Side-chain swaps in a nanobody against a SnoaL-like protein

The target was a bacterial SnoaL-like domain-containing protein. The site comprised its last helix and short tail, together with a neighboring helix and loop.

Target sequence: MSRPEPLARWHAIAESRDPAGLAGLLAEDVTFRSPAVHTPQEGRDLTTAYLSAAIVVLGPTLTYVREWYDASSAVLEFRAELDGLSVHGIDMLTWGADGRLTDFTVMVRPFTGLQKLIELMAAELFGQ

Starting nanobody (VHH) sequence: EVQLVESGGGLVQPGRSLTLSCAASGFTRDLNVYGWYRQAPGKQRELVAAILAGVGRYADSVKGRFTISRDNAKNSIYLQMNSLRPEDTALYYCAAMSLSRSAIYWGQGTQVTVSS

Modelled complex:
């Protein structure tokens, strides 16, 4: 079975490290769930901002290692390294019938890797 | 709208400590990242510290001496400044960012002067 089109589009964006395709992939009412903040971030603009920053911070070292999917959802396991610290996590994607993502949830371990990720994300979001 | 009001600045001797406070009011629910900037005379404004989800990031010049924190109940952001040096003399600004509005909100600044 080939990958569902939304999953293939996400892989292309992550591999290219170019967030230009995010607006076309995300539903207007997409929900982003960060590994760091309890409150979901609602909407395409917020989700684009967080994912664009994550592509900058994680992209240089991120590799996807395993994935599971069905017709409307996927889980992608990834590894990365930030300032010598290991980052290991999952991206959980859900999409609608139009192929646009409605949920993007990220979970990360271990604690020291998550701390470093949050540190670098804060700087990136402030434009540092 | 969003207002940020700093307090706690002043004149102090080298080696002493100060705590800056920043009270946020108005529509603050979509503010994502908070920080402290400073600007010394004749210099460009620089980020001193930023906080997201309780995790702080610091400029190299202040690591180990300054600590940023947030009190969600009081809707306030703090900068604990220890072991102050003359080169820390600057106007310190509180900042908050709303990603959904593509906007950064600034306080008016509070002066910190470190001299003998």
């Amino acid at each position: 079975m080939s990958r569902p089109e939304p999953l293939a589009r996400w892989h292309a964006i992550a591999e290219s490290r170019d967030p230009a395709g995010l607006a076309g992939l995300l539903a207007e009412d997409v929900t982003f769930r960060s590994p760091a903040v309890h409150t979901p971030q609602e909407g395409r603009d917020l989700t684009t901002a967080y994912l664009s920053a994550a592509i900058v911070v994680l992209g240089p070292t991120l590799t996807y290692v395993r994935e599971w999917y069905d017709a409307s959802s996927a889980v992608l396991e990834f590894r990365a390294e930030l300032d010598g610290l290991s980052v290991h996590g999952i991206d959980m994607l859900t999409w609608g019938a139009d192929g646009r993502l409605t949920d993007f949830t990220v979970m990360v371990r271990p604690f020291t890797g998550l701390q470093k990720l949050i540190e670098l994300m804060a700087a990136e979001l402030f434009g540092q | 709208e969003v207002q940020l009001v700093e307090s706690g600045g002043g004149l102090v001797q080298p080696g002493r400590s100060l705590t800056l406070s920043c009270a946020a009011s108005g529509f603050t629910r979509d503010l994502n990242v908070y920080g402290w900037y400073r600007q010394a005379p004749g210099k460009q404004r620089e980020l001193v510290a930023a906080i997201l989800a309780g995790v702080g990031r610091y400029a190299d010049s202040v690591k180990g001496r300054f600590t940023i924190s947030r009190d969600n109940a009081k809707n306030s952001i703090y900068l604990q400044m220890n072991s102050l040096r003359p080169e820390d003399t600057a106007l310190y600004y509180c900042a908050a960012m709303s990603l959904s509005r593509s906007a950064i909100y600034w306080g008016q600044g509070t002066q910190v002067t470190v001299s003998s």

Every verdict on binding came from a prediction, and the structures too were computed rather than measured. Each candidate was built from the current lead, the best design so far, and compared with it. Residue numbers run sequentially along each chain and follow no antibody scheme.

The first candidate carried the swap R57S in CDR2. The starting nanobody had no reliable pose, so no contacts could be assigned to its arginine. The candidate ranked far higher and became the current lead. S57 rested against target E119 and hydrogen-bonded to its backbone. A small polar side chain probably let the loop approach the helix closely, where a long arginine would have been in the way.

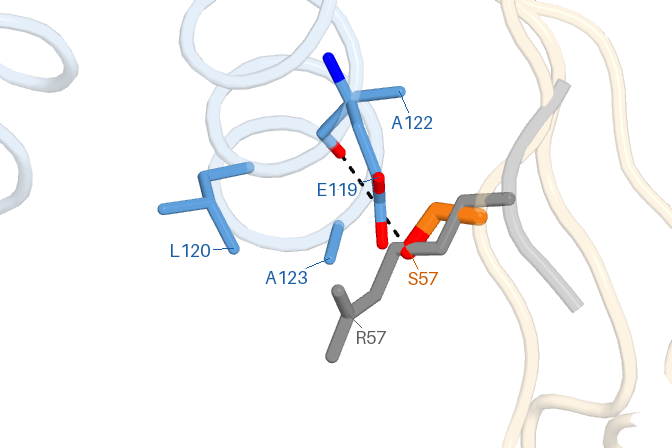
R57S near target E119, L120, A122 and A123, with the old side chain in gray, the new one in orange and target residues in blue. Dashes in these pictures mark polar contacts in a single prediction; some don't hold up in repeat predictions, and the text doesn't count them.

Next, S57M replaced the serine that bonded to target E119. The modelled interaction got weaker, and serine stayed. Methionine lay against target E119 and A123 but made no hydrogen bond, and binder A50 lost contact with target A122. The extra nonpolar surface apparently did not make up for these losses.

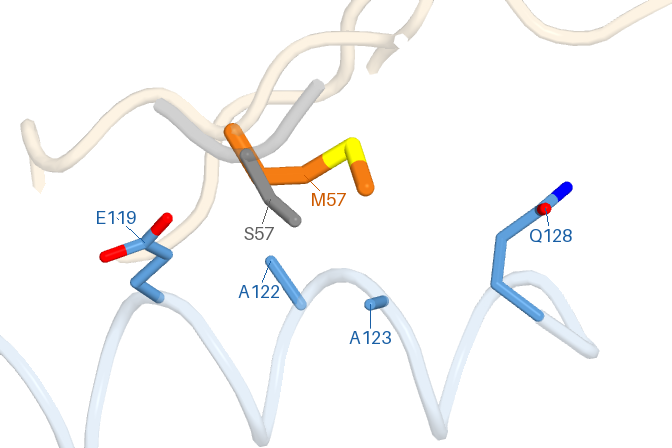
S57M beside target E119, A122, A123 and Q128.

Also in CDR2, A50D changed an alanine that sat against target A122 and F126. This candidate ranked far lower and was set aside. It could not be placed on the target with confidence. A likely reason was that aspartate had to give up its surrounding water beside nonpolar groups that offered its charge no partner.

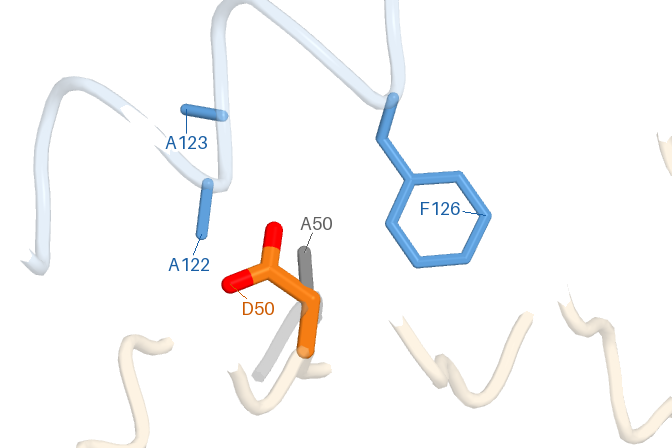
A50D with target A122, A123 and F126.

In CDR3, I104R replaced an isoleucine that had no consistent contact with the target. The modelled interaction became much stronger, making this the current lead. R104 hydrogen-bonded to the backbone of target F126 and Q128, and the binder's framework residue Y37 gained its own bond to the F126 backbone. Arginine's reach and hydrogen-bond donors probably suited the exposed carbonyls where the helix ended.

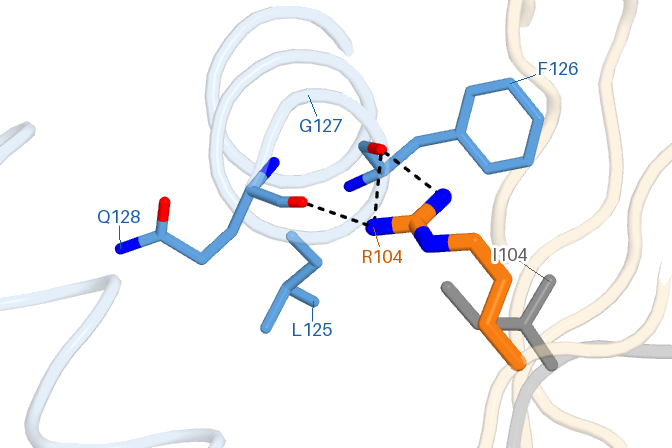
I104R near target L125, F126, G127 and Q128.

One candidate combined A53F in CDR2 with A103V in CDR3. Binder A53 only grazed target A36, V37 and I118, while A103 had no regular partner. The pair ranked higher, and both swaps entered the current lead. F53 fitted against target S34, A36, V37, Q41, Y50 and I118, whereas V103 made no lasting contact and binder R104 lost its bond to target Q128. The ring seemed to fill a hollow, though this candidate alone could not separate the two swaps.

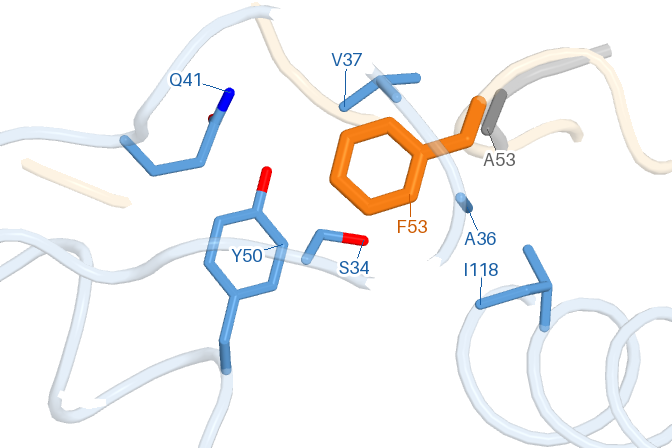
A53F among target S34, A36, V37, Q41, Y50 and I118.

F53A then took the ring away from those target residues while keeping V103. The candidate ranked lower, so F53 was retained. Alanine again only brushed target A36, V37 and I118, and binder M97 lost its packing against target L125. This comparison isolated position 53 and supported the idea that filling the hollow helped.

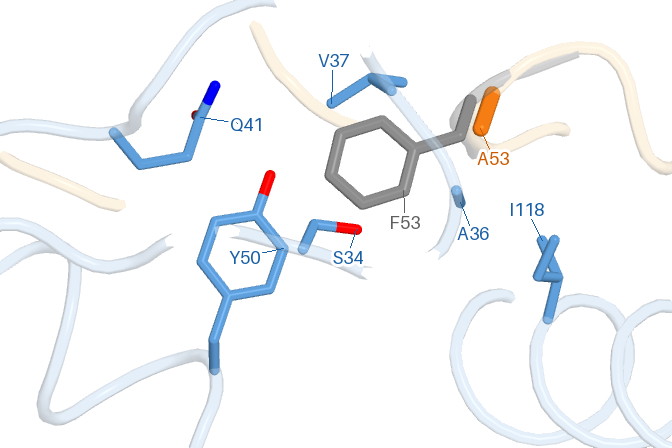
F53A among target S34, A36, V37, Q41, Y50 and I118.

S57D put an acid in place of the serine bonded to the backbone of target E119. The modelled interaction weakened greatly, and the swap was dropped. The pose shifted, leaving D57 against target F126. New contacts appeared, including a hydrogen bond from binder N32 to target Y50, but binder Y37 lost its hold on F126 and binder V33 left target L125. Repulsion from E119 may have driven the shift. Together with arginine and methionine, aspartate suggested that this position needed to be both small and uncharged.

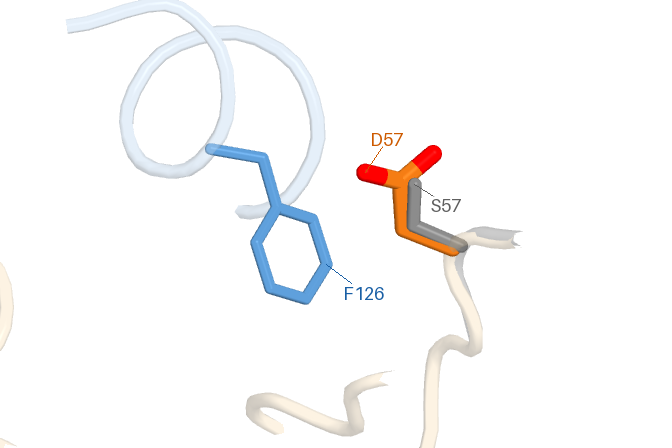
S57D beside target F126, with the previous binder laid onto the new pose.

The CDR3 swap M97L altered a methionine lying against target L125 and F126. The ranking hardly moved, and the current lead kept M97. Leucine touched the same residues only lightly, so close packing here seemed dispensable, at least with another nonpolar side chain of similar size.

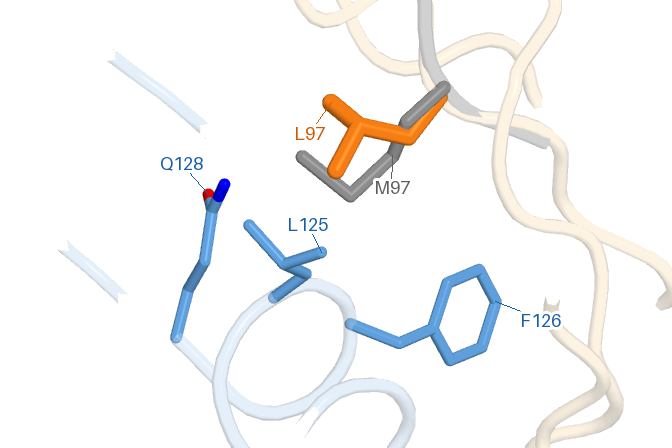
M97L near target L125, F126 and Q128.

Back in CDR2, L52V shortened a leucine nestled against target I118, M121 and A122. Valine ranked far lower and was not kept. No dependable pose emerged, so there were no new contacts to inspect. Being shorter and branched closer to the backbone, valine may have been unable to fill the same space on the helix.

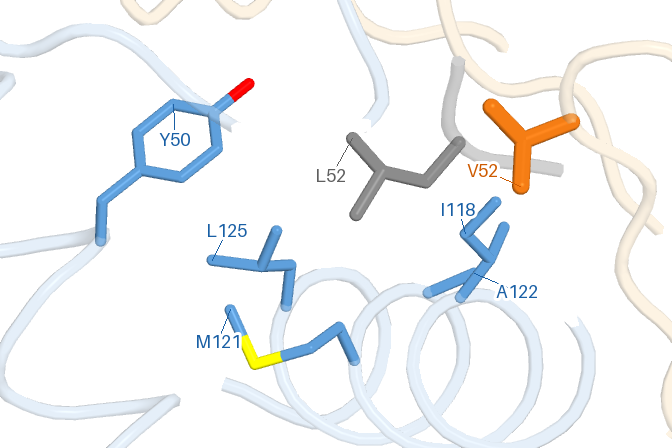
L52V with target Y50, I118, M121, A122 and L125.

L52D exchanged the same leucine, on the same nonpolar patch, for aspartate. The modelled interaction was much weaker, and L52 remained. Again the nanobody had no convincing placement. Aspartate branches like leucine but is charged, while valine is nonpolar but differently shaped, so the patch probably required both shape and hydrophobicity.

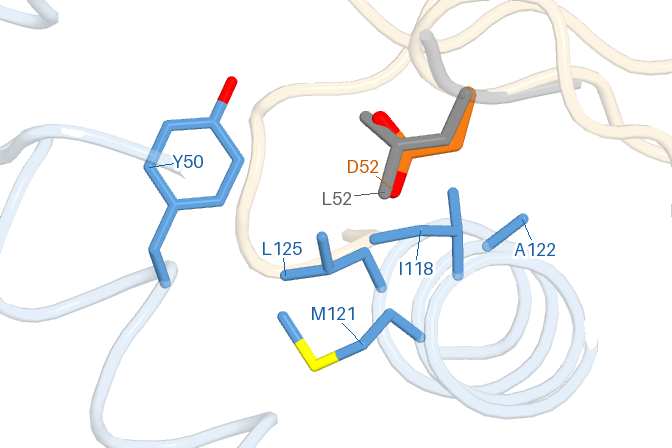
L52D laid onto the earlier design's pose, near target Y50, I118, M121, A122 and L125.

With F53S, serine replaced the ring that spanned the target's loop, Y50 and I118. This ranked lower, leaving the current lead unchanged. S53 made only glancing contact with target A36, V37 and I118. Since alanine had behaved similarly, lost bulk was a likelier explanation than added polarity.

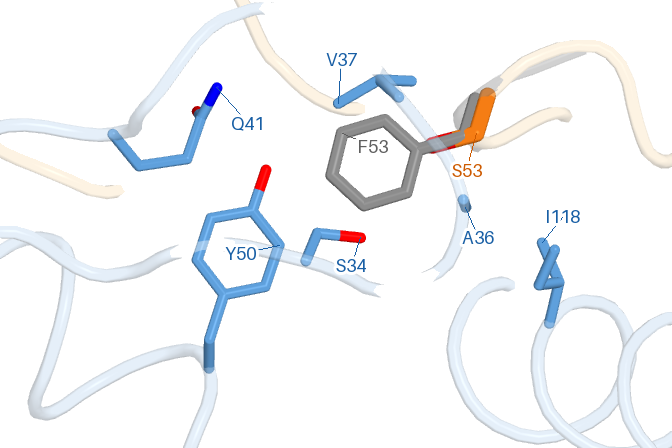
F53S among target S34, A36, V37, Q41, Y50 and I118.

In CDR1, Y34F removed the hydroxyl from a tyrosine that just reached target F126. The modelled interaction stayed about as strong, and Y34 was kept. Phenylalanine made the same faint contact, suggesting that the hydroxyl contributed little.

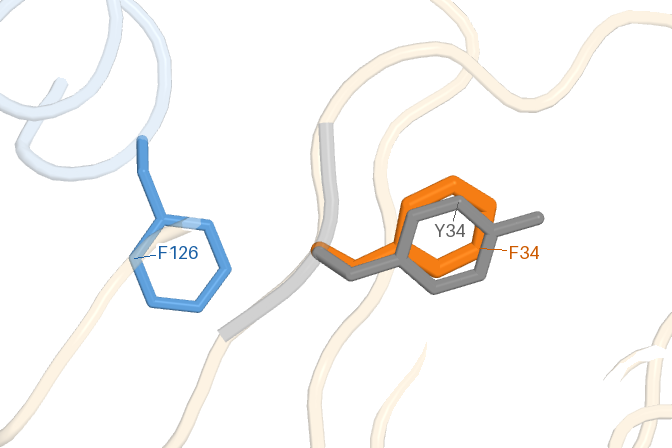
Y34F beside target F126.

L99D changed a CDR3 leucine seated among target L46, A49, Y50 and L125. The candidate fell far below the current lead and was discarded. D99 merely skimmed target D45 and L46, and binder S57 lost its bond to target E119. Binder R29 and N32 gained hydrogen bonds to the target's E42 backbone and Q41, respectively, and binder L52 reached target L125. These gains apparently could not offset vacating a nonpolar patch and bringing two acids close together.

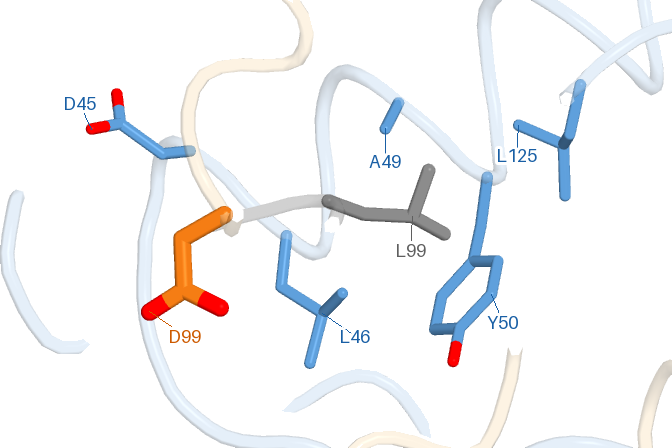
L99D near target D45, L46, A49, Y50 and L125.

Another candidate paired G56A with S57R in CDR2. The glycine lightly touched target E119, and the serine bonded to that residue's backbone. Together the swaps made the modelled interaction far weaker, and neither was carried forward. The pose was uncertain, as in the starting design, which also had R57. Arginine was therefore the likelier cause, although the effect of G56A was not isolated.

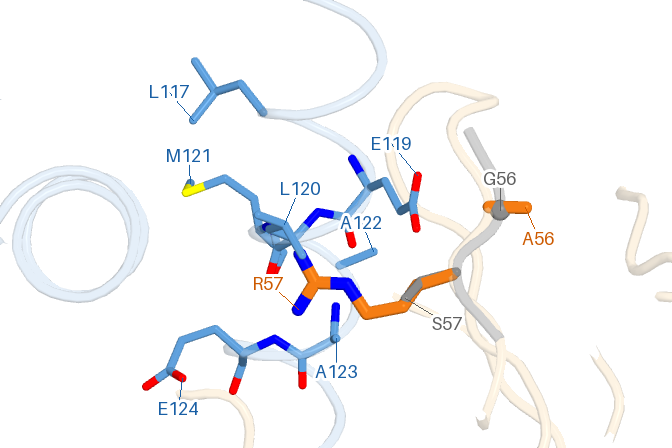
G56A and S57R laid onto the earlier design's pose, near target L117 and E119 through E124.

G35V added a side chain to a CDR1 glycine in slight contact with target F126. It ranked far lower, so glycine stayed. V35 pressed against F126, as did binder R104, but binder L47 and A50 lost their packing on it and Y37 lost its hydrogen bond. Binder K63 also came near the like charge of target K116. Valine probably took up room that the target's ring needed, displacing it from its other partners.

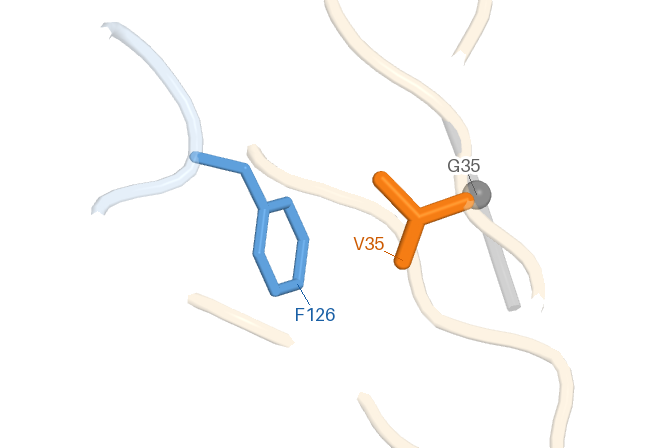
G35V beside target F126.

The best design overall carried R57S, I104R, A53F and A103V. It ranked far higher than the start and had a confidently predicted interface.

Final nanobody sequence: EVQLVESGGGLVQPGRSLTLSCAASGFTRDLNVYGWYRQAPGKQRELVAAILFGVGSYADSVKGRFTISRDNAKNSIYLQMNSLRPEDTALYYCAAMSLSRSVRYWGQGTQVTVSS

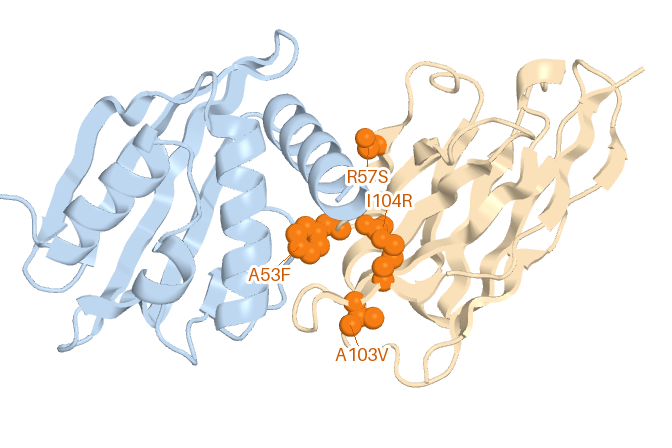
The final complex, with the target in pale blue, the binder in pale orange and the side chains that differ from the start as orange spheres.

The predictions favored a binder that cradled target F126 with V33, Y37, L47, A50, A95 and M97, left it room with glycine at 35, and bonded to its backbone through Y37 and R104. Along the same helix, they favored leucine at binder position 52 against target I118, M121 and A122, and a small, neutral hydrogen-bond donor at 57, with binder V55 also resting on target I118 and E119. A large aromatic at binder position 53 and leucine at 99 extended the interface to the neighboring loop and helix.

Conservative swaps at binder positions 34 and 97 made little difference, and V103 had no demonstrated role. For a strong predicted interaction, the things to avoid were aspartate at 50, 52, 57 or 99, long side chains at 57, shorter ones at 52 or 53, and added bulk at 35.